Our target is the plasmid stabilization system protein ParE, from Sphingomonas: MADLRWANLALADLDAIVRHHQASDPALGVELVERIVAAGAFLAQLPEAGPLTIRGRRKWRVPKTPYLLFYRVAPDHIRVLRVLHGARDLAGRQ

Our starting binder is a nanobody: QVQLVESGGGLVQPGRSLRLSCAASGYIFLIMTRAWYRQAPGKQRELVASISSDGSTNYADSVKGRFTISRDNGKNTVYLQMNSLKPEDTAVYYCNVIEIDYWGQGTQVTVSS

Computed backbone of the complex, before any changes:
């Protein structure tokens, strides 16, 4: 079982999700972040579940959300590099 | 853009008090569990206290009754009030966000006569 680590940009991505929903639907912001963190924990148990993309990164769609995790596998951990909205930039996420 | 900054450590005599602060920047810390850990030289890092987003607290047995964790969400800051300090409390104290395993840099507490 690998440890789960979050790059600073991935933490900023999570923070932006919370901030975006703060005025309109704060409970949705919390739910989205909880699902994203749970998806990261799942990937730490099964690091190669996400298909490979460019430059040794893997991607994973977070269930029941529009978000993708981009992460890298190391021998003893996974590192989530980014959390990006799938609809915003599908062509740029290779 | 997101960070945790500890302050309030120092050198104090046994029986005295200190209050540690962990200021956070970032909305994600308001919805997560904040904790204090400590590490004495040659020992493993241990949980001291935690406080969930709903205010529920948990304490290590060694500090129950002497230490109090609290949070001020308006300032995005978590406190550890340490009363009746003992030499055994000497350690580097770290704040942490449990759900993402995110750590501050630590603040030294030394309890010595």
């Amino acid at each position: 079982m690998a440890d789960l680590r979050w790059a600073n940009l991935a933490l900023a991505d999570l923070d932006a999700i919370v901030r975006h929903h703060q005025a309109s639907d704060p409970a949705l912001g919390v739910e989205l972040v909880e699902r994203i963190v749970a998806a990261g924990a799942f990937l730490a148990q099964l690091p190669e579940a996400g298909p490979l993309t460019i430059r040794g990164r893997r991607k994973w769609r977070v269930p029941k959300t529009p978000y993708l995790l981009f992460y890298r596998v190391a021998p003893d951990h996974i590192r989530v590099l980014r959390v990006l909205h799938g609809a915003r930039d599908l062509a740029g996420r290779q | 853009q997101v960070q945790l900054v500890e302050s309030g450590g120092g050198l104090v005599q046994p029986g005295r008090s200190l209050r540690l602060s962990c200021a956070a920047s970032g909305y994600i810390f308001l919805i997560m569990t904040r904790a204090w850990y400590r590490q004495a030289p040659g020992k493993q890092r241990e949980l001291v206290a935690s406080i969930s987003s709903d205010g529920s607290t948990n304490y290590a047995d060694s500090v129950k009754g002497r230490f109090t964790i609290s949070r001020d969400n308006g300032k995005n800051t978590v406190y550890l009030q340490m009363n009746s300090l003992k030499p055994e409390d000497t350690a580097v104290y770290y704040c942490n966000v449990i759900e993402i395993d995110y750590w501050g840099q630590g603040t030294q507490v030394t309890v010595s006569s």

The site is largely helical and hydrophobic, with target L11, L14, V18, V30, V33 and V37 beside polar N8, D15, R19 and Q22, while L4 and W6 lie in strand structure. All the complexes are computer models, and every binding outcome is a prediction drawn from them.

We number the nanobody sequentially, without an antibody scheme. In CDR1, Y27 lies against target V18, R19 and Q22, I28 against L14, D15 and V18, and I31 against V30 and V33. The backbones of Y27 and I28 both hydrogen-bond to target D15. In CDR3, I100 meets target W6 and L11, and Y102 also meets L11. Framework V2 touches target L11 and D15.

Mutations are always in the binder, and each variant is compared with the parent sequence, the best design so far.

## Variant 1: I31Y/Y102N

With I31Y/Y102N, predicted binding is weaker. Y31 reaches target V18 and hydrogen-bonds to Q22, keeping V30 but losing V33. The smaller, polar N102 only grazes target L11. Either loss of hydrophobic contact could be responsible, and the parent sequence stays.

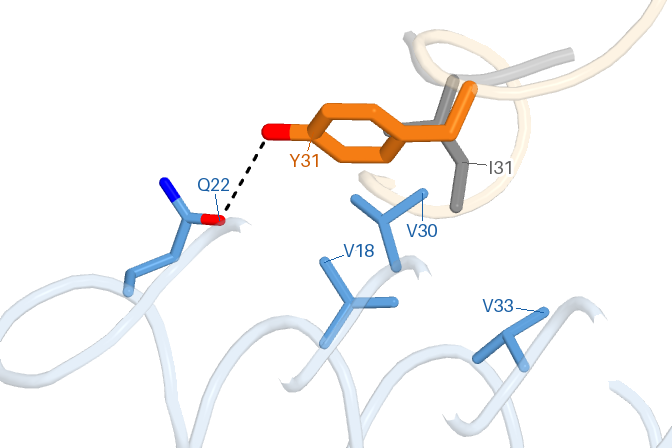
I31Y is shown near target V18, Q22, V30 and V33, with the old side chain gray, the new one orange and target residues blue. Throughout, dashed lines are the polar contacts of just the one model drawn; some don't hold up in repeat predictions, and the text doesn't count them.

## Variant 2: I100V/D101S

The CDR3 pair I100V/D101S makes predicted binding stronger. Valine keeps target W6 and L11 with one carbon fewer, and S101 brushes target L4, where aspartate had no steady partner. Binder Y27 loses target V18. These contacts don't readily explain the gain, though shedding a charge near a nonpolar surface may help. We carry both mutations forward.

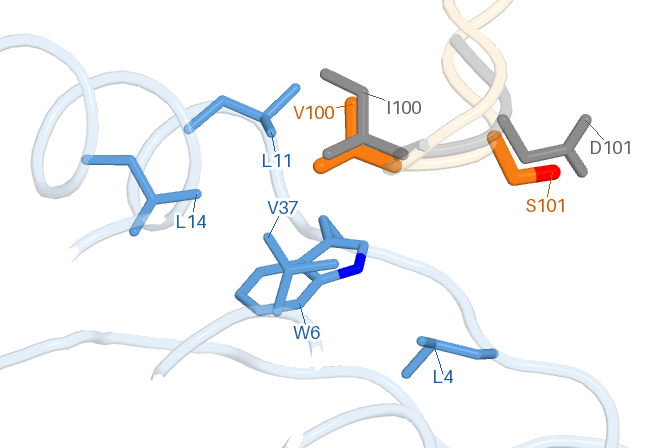
I100V/D101S is shown with target L4, W6, L11, L14 and V37.

## Variant 3: G26N/E99Y

Predicted binding is far weaker for G26N/E99Y. In the parent sequence, G26 in CDR1 skims target D15, and E99 in CDR3 skims W6 and V37. Both replacements add bulk, but the model can't place this variant reliably, so the cause is unclear.

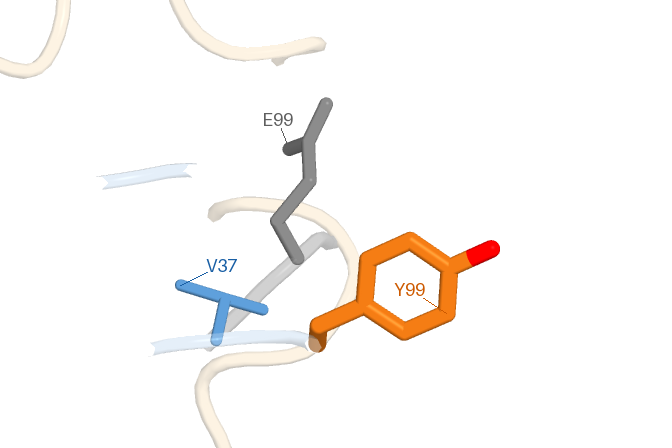
E99Y is laid onto the earlier design's pose, beside target V37.

## Variant 4: I28T/F29L

I28T/F29L, in CDR1, gives much weaker predicted binding. No dependable pose emerges. Threonine would put a hydroxyl where isoleucine covers target L14 and V18, which seems unfavorable. F29 hardly reaches target L11, but it might support the loop, so we can't clear either mutation.

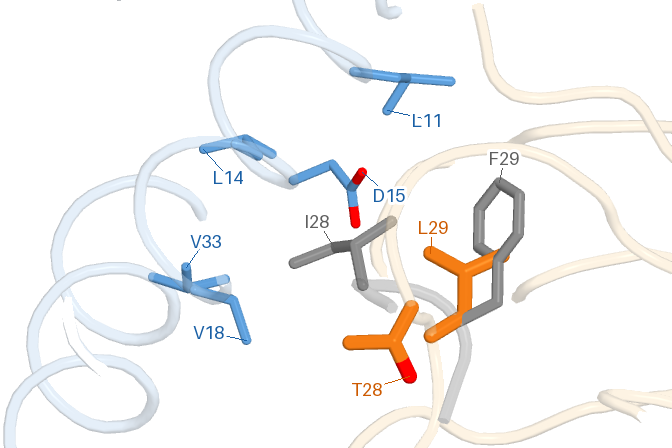
I28T/F29L is overlaid on the earlier pose, with target L11, L14, D15, V18 and V33.

## Variant 5: I28N

On its own, I28N leaves predicted binding far weaker. The binder's placement is again uncertain. Asparagine is close to isoleucine in size, but burying its amide against target L14 and V18 would cost hydrogen bonds to water. This suggests that position 28 needs a hydrophobic side chain. We keep the parent sequence.

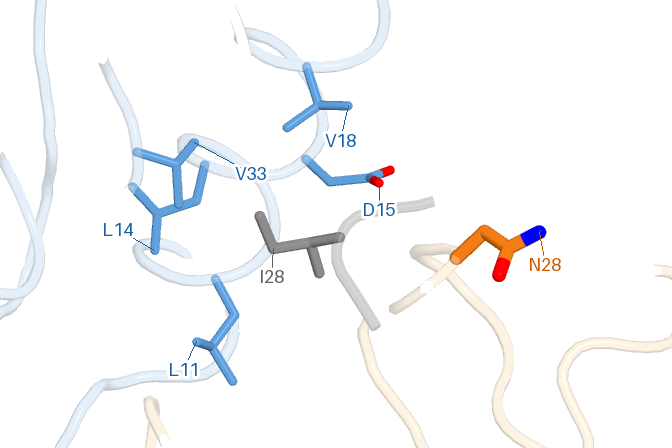
I28N is placed on the earlier pose, among target L11, L14, D15, V18 and V33.

## Variant 6: G26N/V100A

For G26N/V100A, predicted binding is again far weaker, and the model settles on no clear arrangement. Alanine would offer target W6 and L11 much less surface than valine does. However, G26N was also in variant 3, so it remains a suspect.

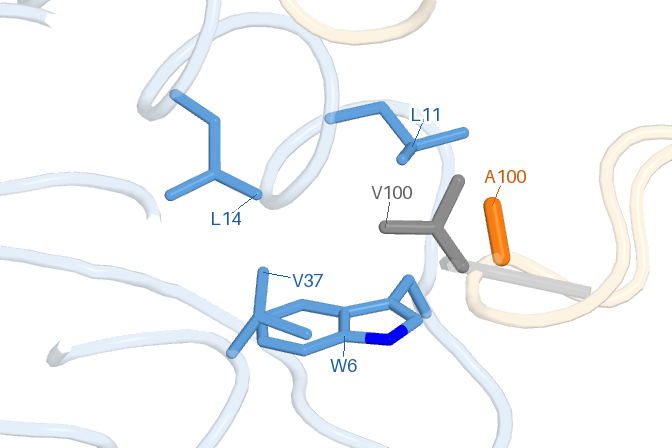
V100A is shown with target W6, L11, L14 and V37.

## Variant 7: I28K/E99W

I28K/E99W sharply weakens predicted binding. Without a trustworthy pose, we can only reason from the parent sequence. Lysine might pair with target D15, but it would also bring a charge toward L14 and V18. Tryptophan might crowd the edge near target W6 and V37.

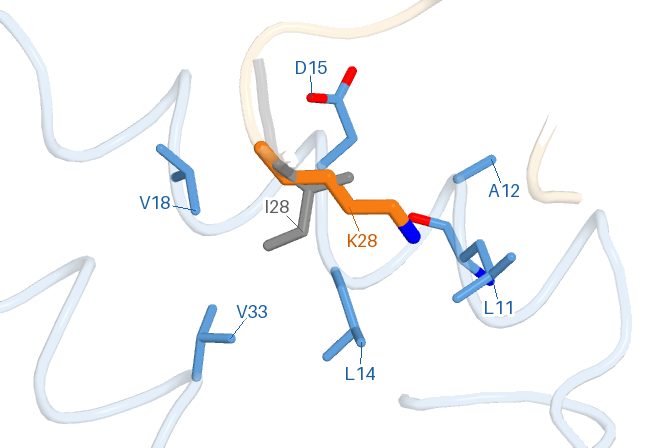
I28K is superimposed on the earlier pose, near target L11, L14, D15, V18 and V33.

## Variant 8: Y27I/I28L

Predicted binding grows stronger with Y27I/I28L. I27 keeps target R19 and recovers V18. L28 gives up V18, keeps L14 and D15, and adds L11 and V33. Both backbone hydrogen bonds to D15 survive. Leucine branches farther from the backbone, which may let it bridge more of the hydrophobic patch, although the credit belongs to the pair. This becomes the parent sequence.

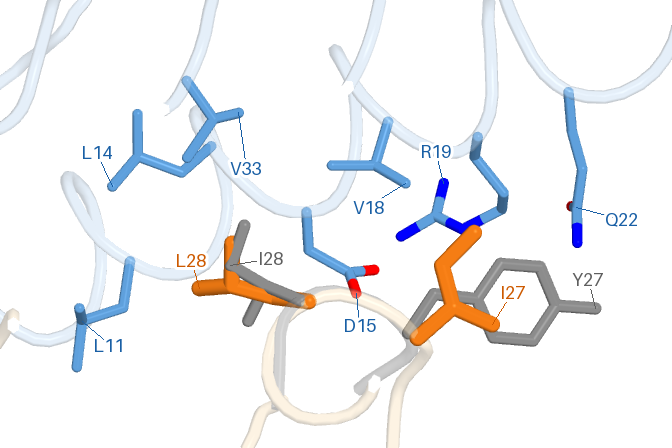
Y27I/I28L is shown with target L11, L14, D15, V18, R19 and V33.

## Variant 9: I27T/E99R

With I27T/E99R, predicted binding is much weaker. T27 retains target V18 and the backbone bond to D15, but loses R19. R99 now rests against target V37, at the price of reversing a charge beside a nonpolar surface. Either could be costly, and neither is kept.

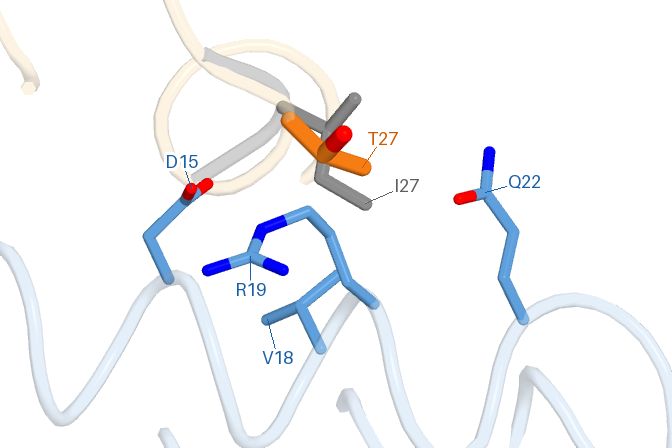
I27T is shown beside target D15, V18, R19 and Q22.

## Variant 10: I31L

The single mutation I31L yields weaker predicted binding. Leucine keeps target V30 but trades V33 for V18, as tyrosine did in variant 1. Since leucine and isoleucine are isomers, shape probably matters here, with isoleucine better placed to reach V33. I31 stays.

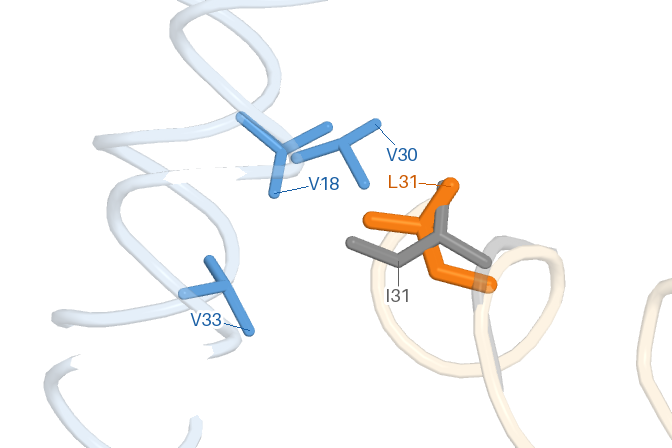
I31L is shown among target V18, V30 and V33.

## Variant 11: L28F/V100N

L28F/V100N makes predicted binding far weaker. The modeled pose is too uncertain to interpret. Phenylalanine may be too big for leucine's place among target L11, L14 and V33, while asparagine would put a polar group against W6 and L11. We can't separate the two effects.

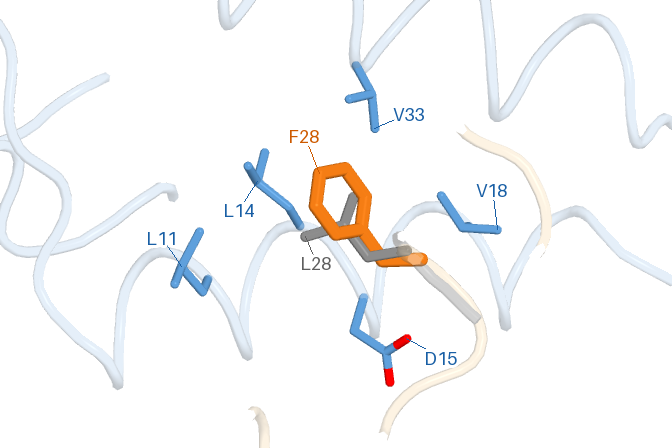
L28F is shown with target L11, L14, D15, V18 and V33.

## Variant 12: G26R

G26R leaves predicted binding about the same. Arginine lies along target L11, A12 and D15, forming a salt bridge with D15. Meanwhile, binder V2 loses L11 and D15, and binder L28 loses L11, so gains and losses may cancel. Position 26 can apparently take a large side chain, but the parent sequence keeps glycine.

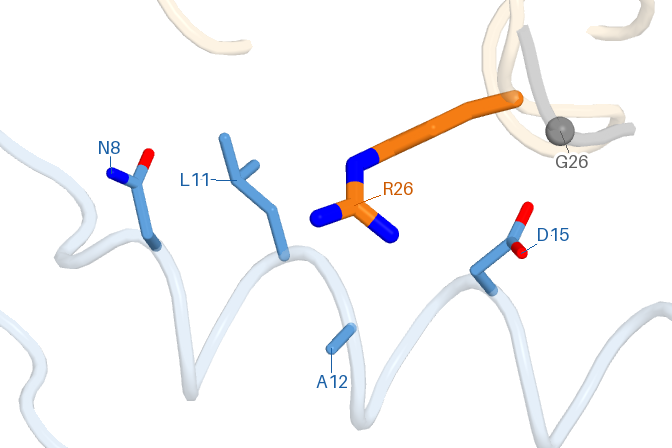
G26R is shown near target N8, L11, A12 and D15.

## Variant 13: I27W/E99W

Predicted binding is far weaker with I27W/E99W, and no reliable complex emerges. One large ring replaces the isoleucine against target V18 and R19, and another replaces the glutamate near W6 and V37. Every variant changing E99 has fared badly, though always with a second mutation.

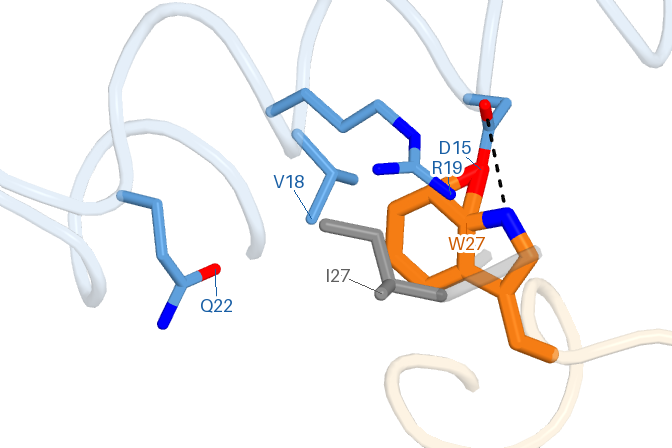
I27W, from the double mutant, is shown with target D15, V18, R19 and Q22.

## Variant 14: I27W

With I27W alone, predicted binding is stronger. Tryptophan preserves the backbone bond to target D15 and spans V18, R19 and now Q22, while binder I31 gains V18. A broad ring plausibly suits this surface, where it can lie along the arginine and glutamine side chains. The result also points to E99W as the trouble in variant 13. W27 joins the parent sequence.

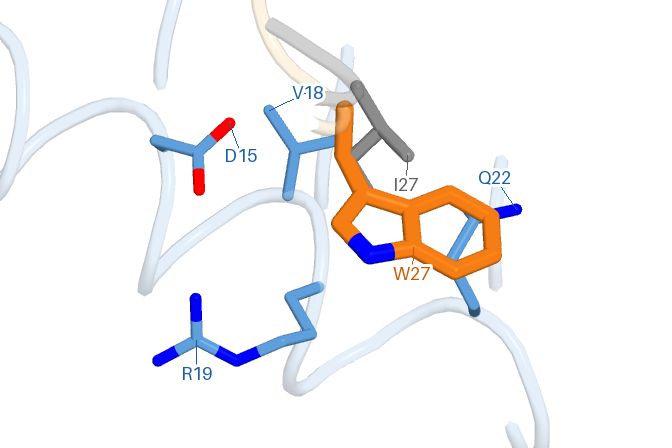
I27W is shown by itself against target D15, V18, R19 and Q22.

## Variant 15: W27Y/V100F

W27Y/V100F brings weaker predicted binding. Tyrosine touches the same target residues as tryptophan, though with a smaller ring. F100 keeps target W6 and L11 and adds L14 and V37. The contacts alone don't explain the decline, and the parent sequence stands.

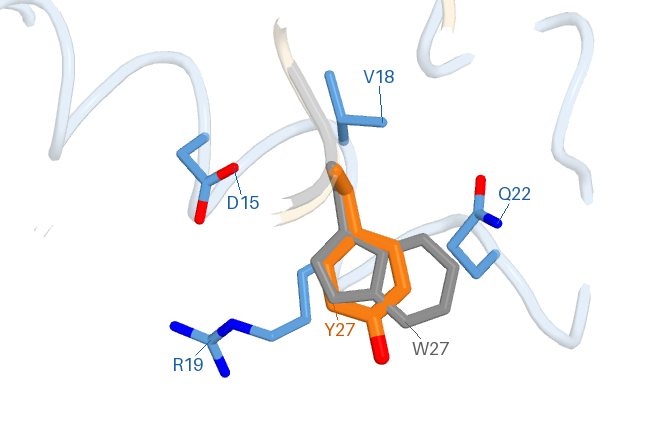
W27Y is shown beside target D15, V18, R19 and Q22.

## Variant 16: V100F

Predicted binding is also weaker for V100F alone. Phenylalanine again extends beyond target W6 and L11 to L14 and V37, so touching more residues doesn't guarantee a better fit. Perhaps the ring crowds this spot. It could account for variant 15, leaving the effect of W27Y unresolved.

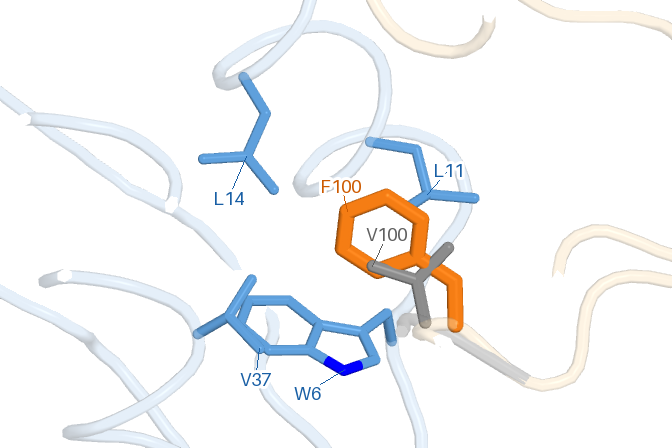
V100F is shown among target W6, L11, L14 and V37.

## What this target wants

The best design is variant 14: QVQLVESGGGLVQPGRSLRLSCAASGWLFLIMTRAWYRQAPGKQRELVASISSDGSTNYADSVKGRFTISRDNGKNTVYLQMNSLKPEDTAVYYCNVIEVSYWGQGTQVTVSS

It differs from the start by Y27W/I28L/I100V/D101S. Its predicted binding is far stronger, and its interface is modeled with confidence.

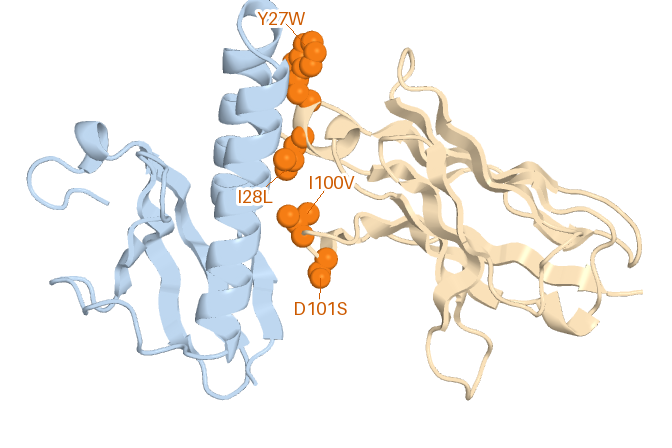
The final complex is shown with the target pale blue, the binder pale orange and side chains that differ from the start as orange spheres.

The predictions favor a CDR1 whose backbone at 27 and 28 hydrogen-bonds to target D15, surrounded by well-fitted hydrophobic side chains. They favor tryptophan at 27, across target V18, R19 and Q22, a branched aliphatic residue such as leucine at 28, among L11, L14 and V33, and isoleucine at 31, reaching V30 and V33. In CDR3, they favor a compact valine at 100 against target W6 and L11, accompanied by S101. Binder V2 and Y102 complete the cover over L11.

The clearest things to avoid are asparagine at 28, leucine at 31, phenylalanine at 100 and tryptophan at 99. With less certainty, since the evidence comes from paired mutations, the predictions also discourage other replacements of E99, asparagine at 26, other polar or bulky residues at 28, and alanine or asparagine at 100.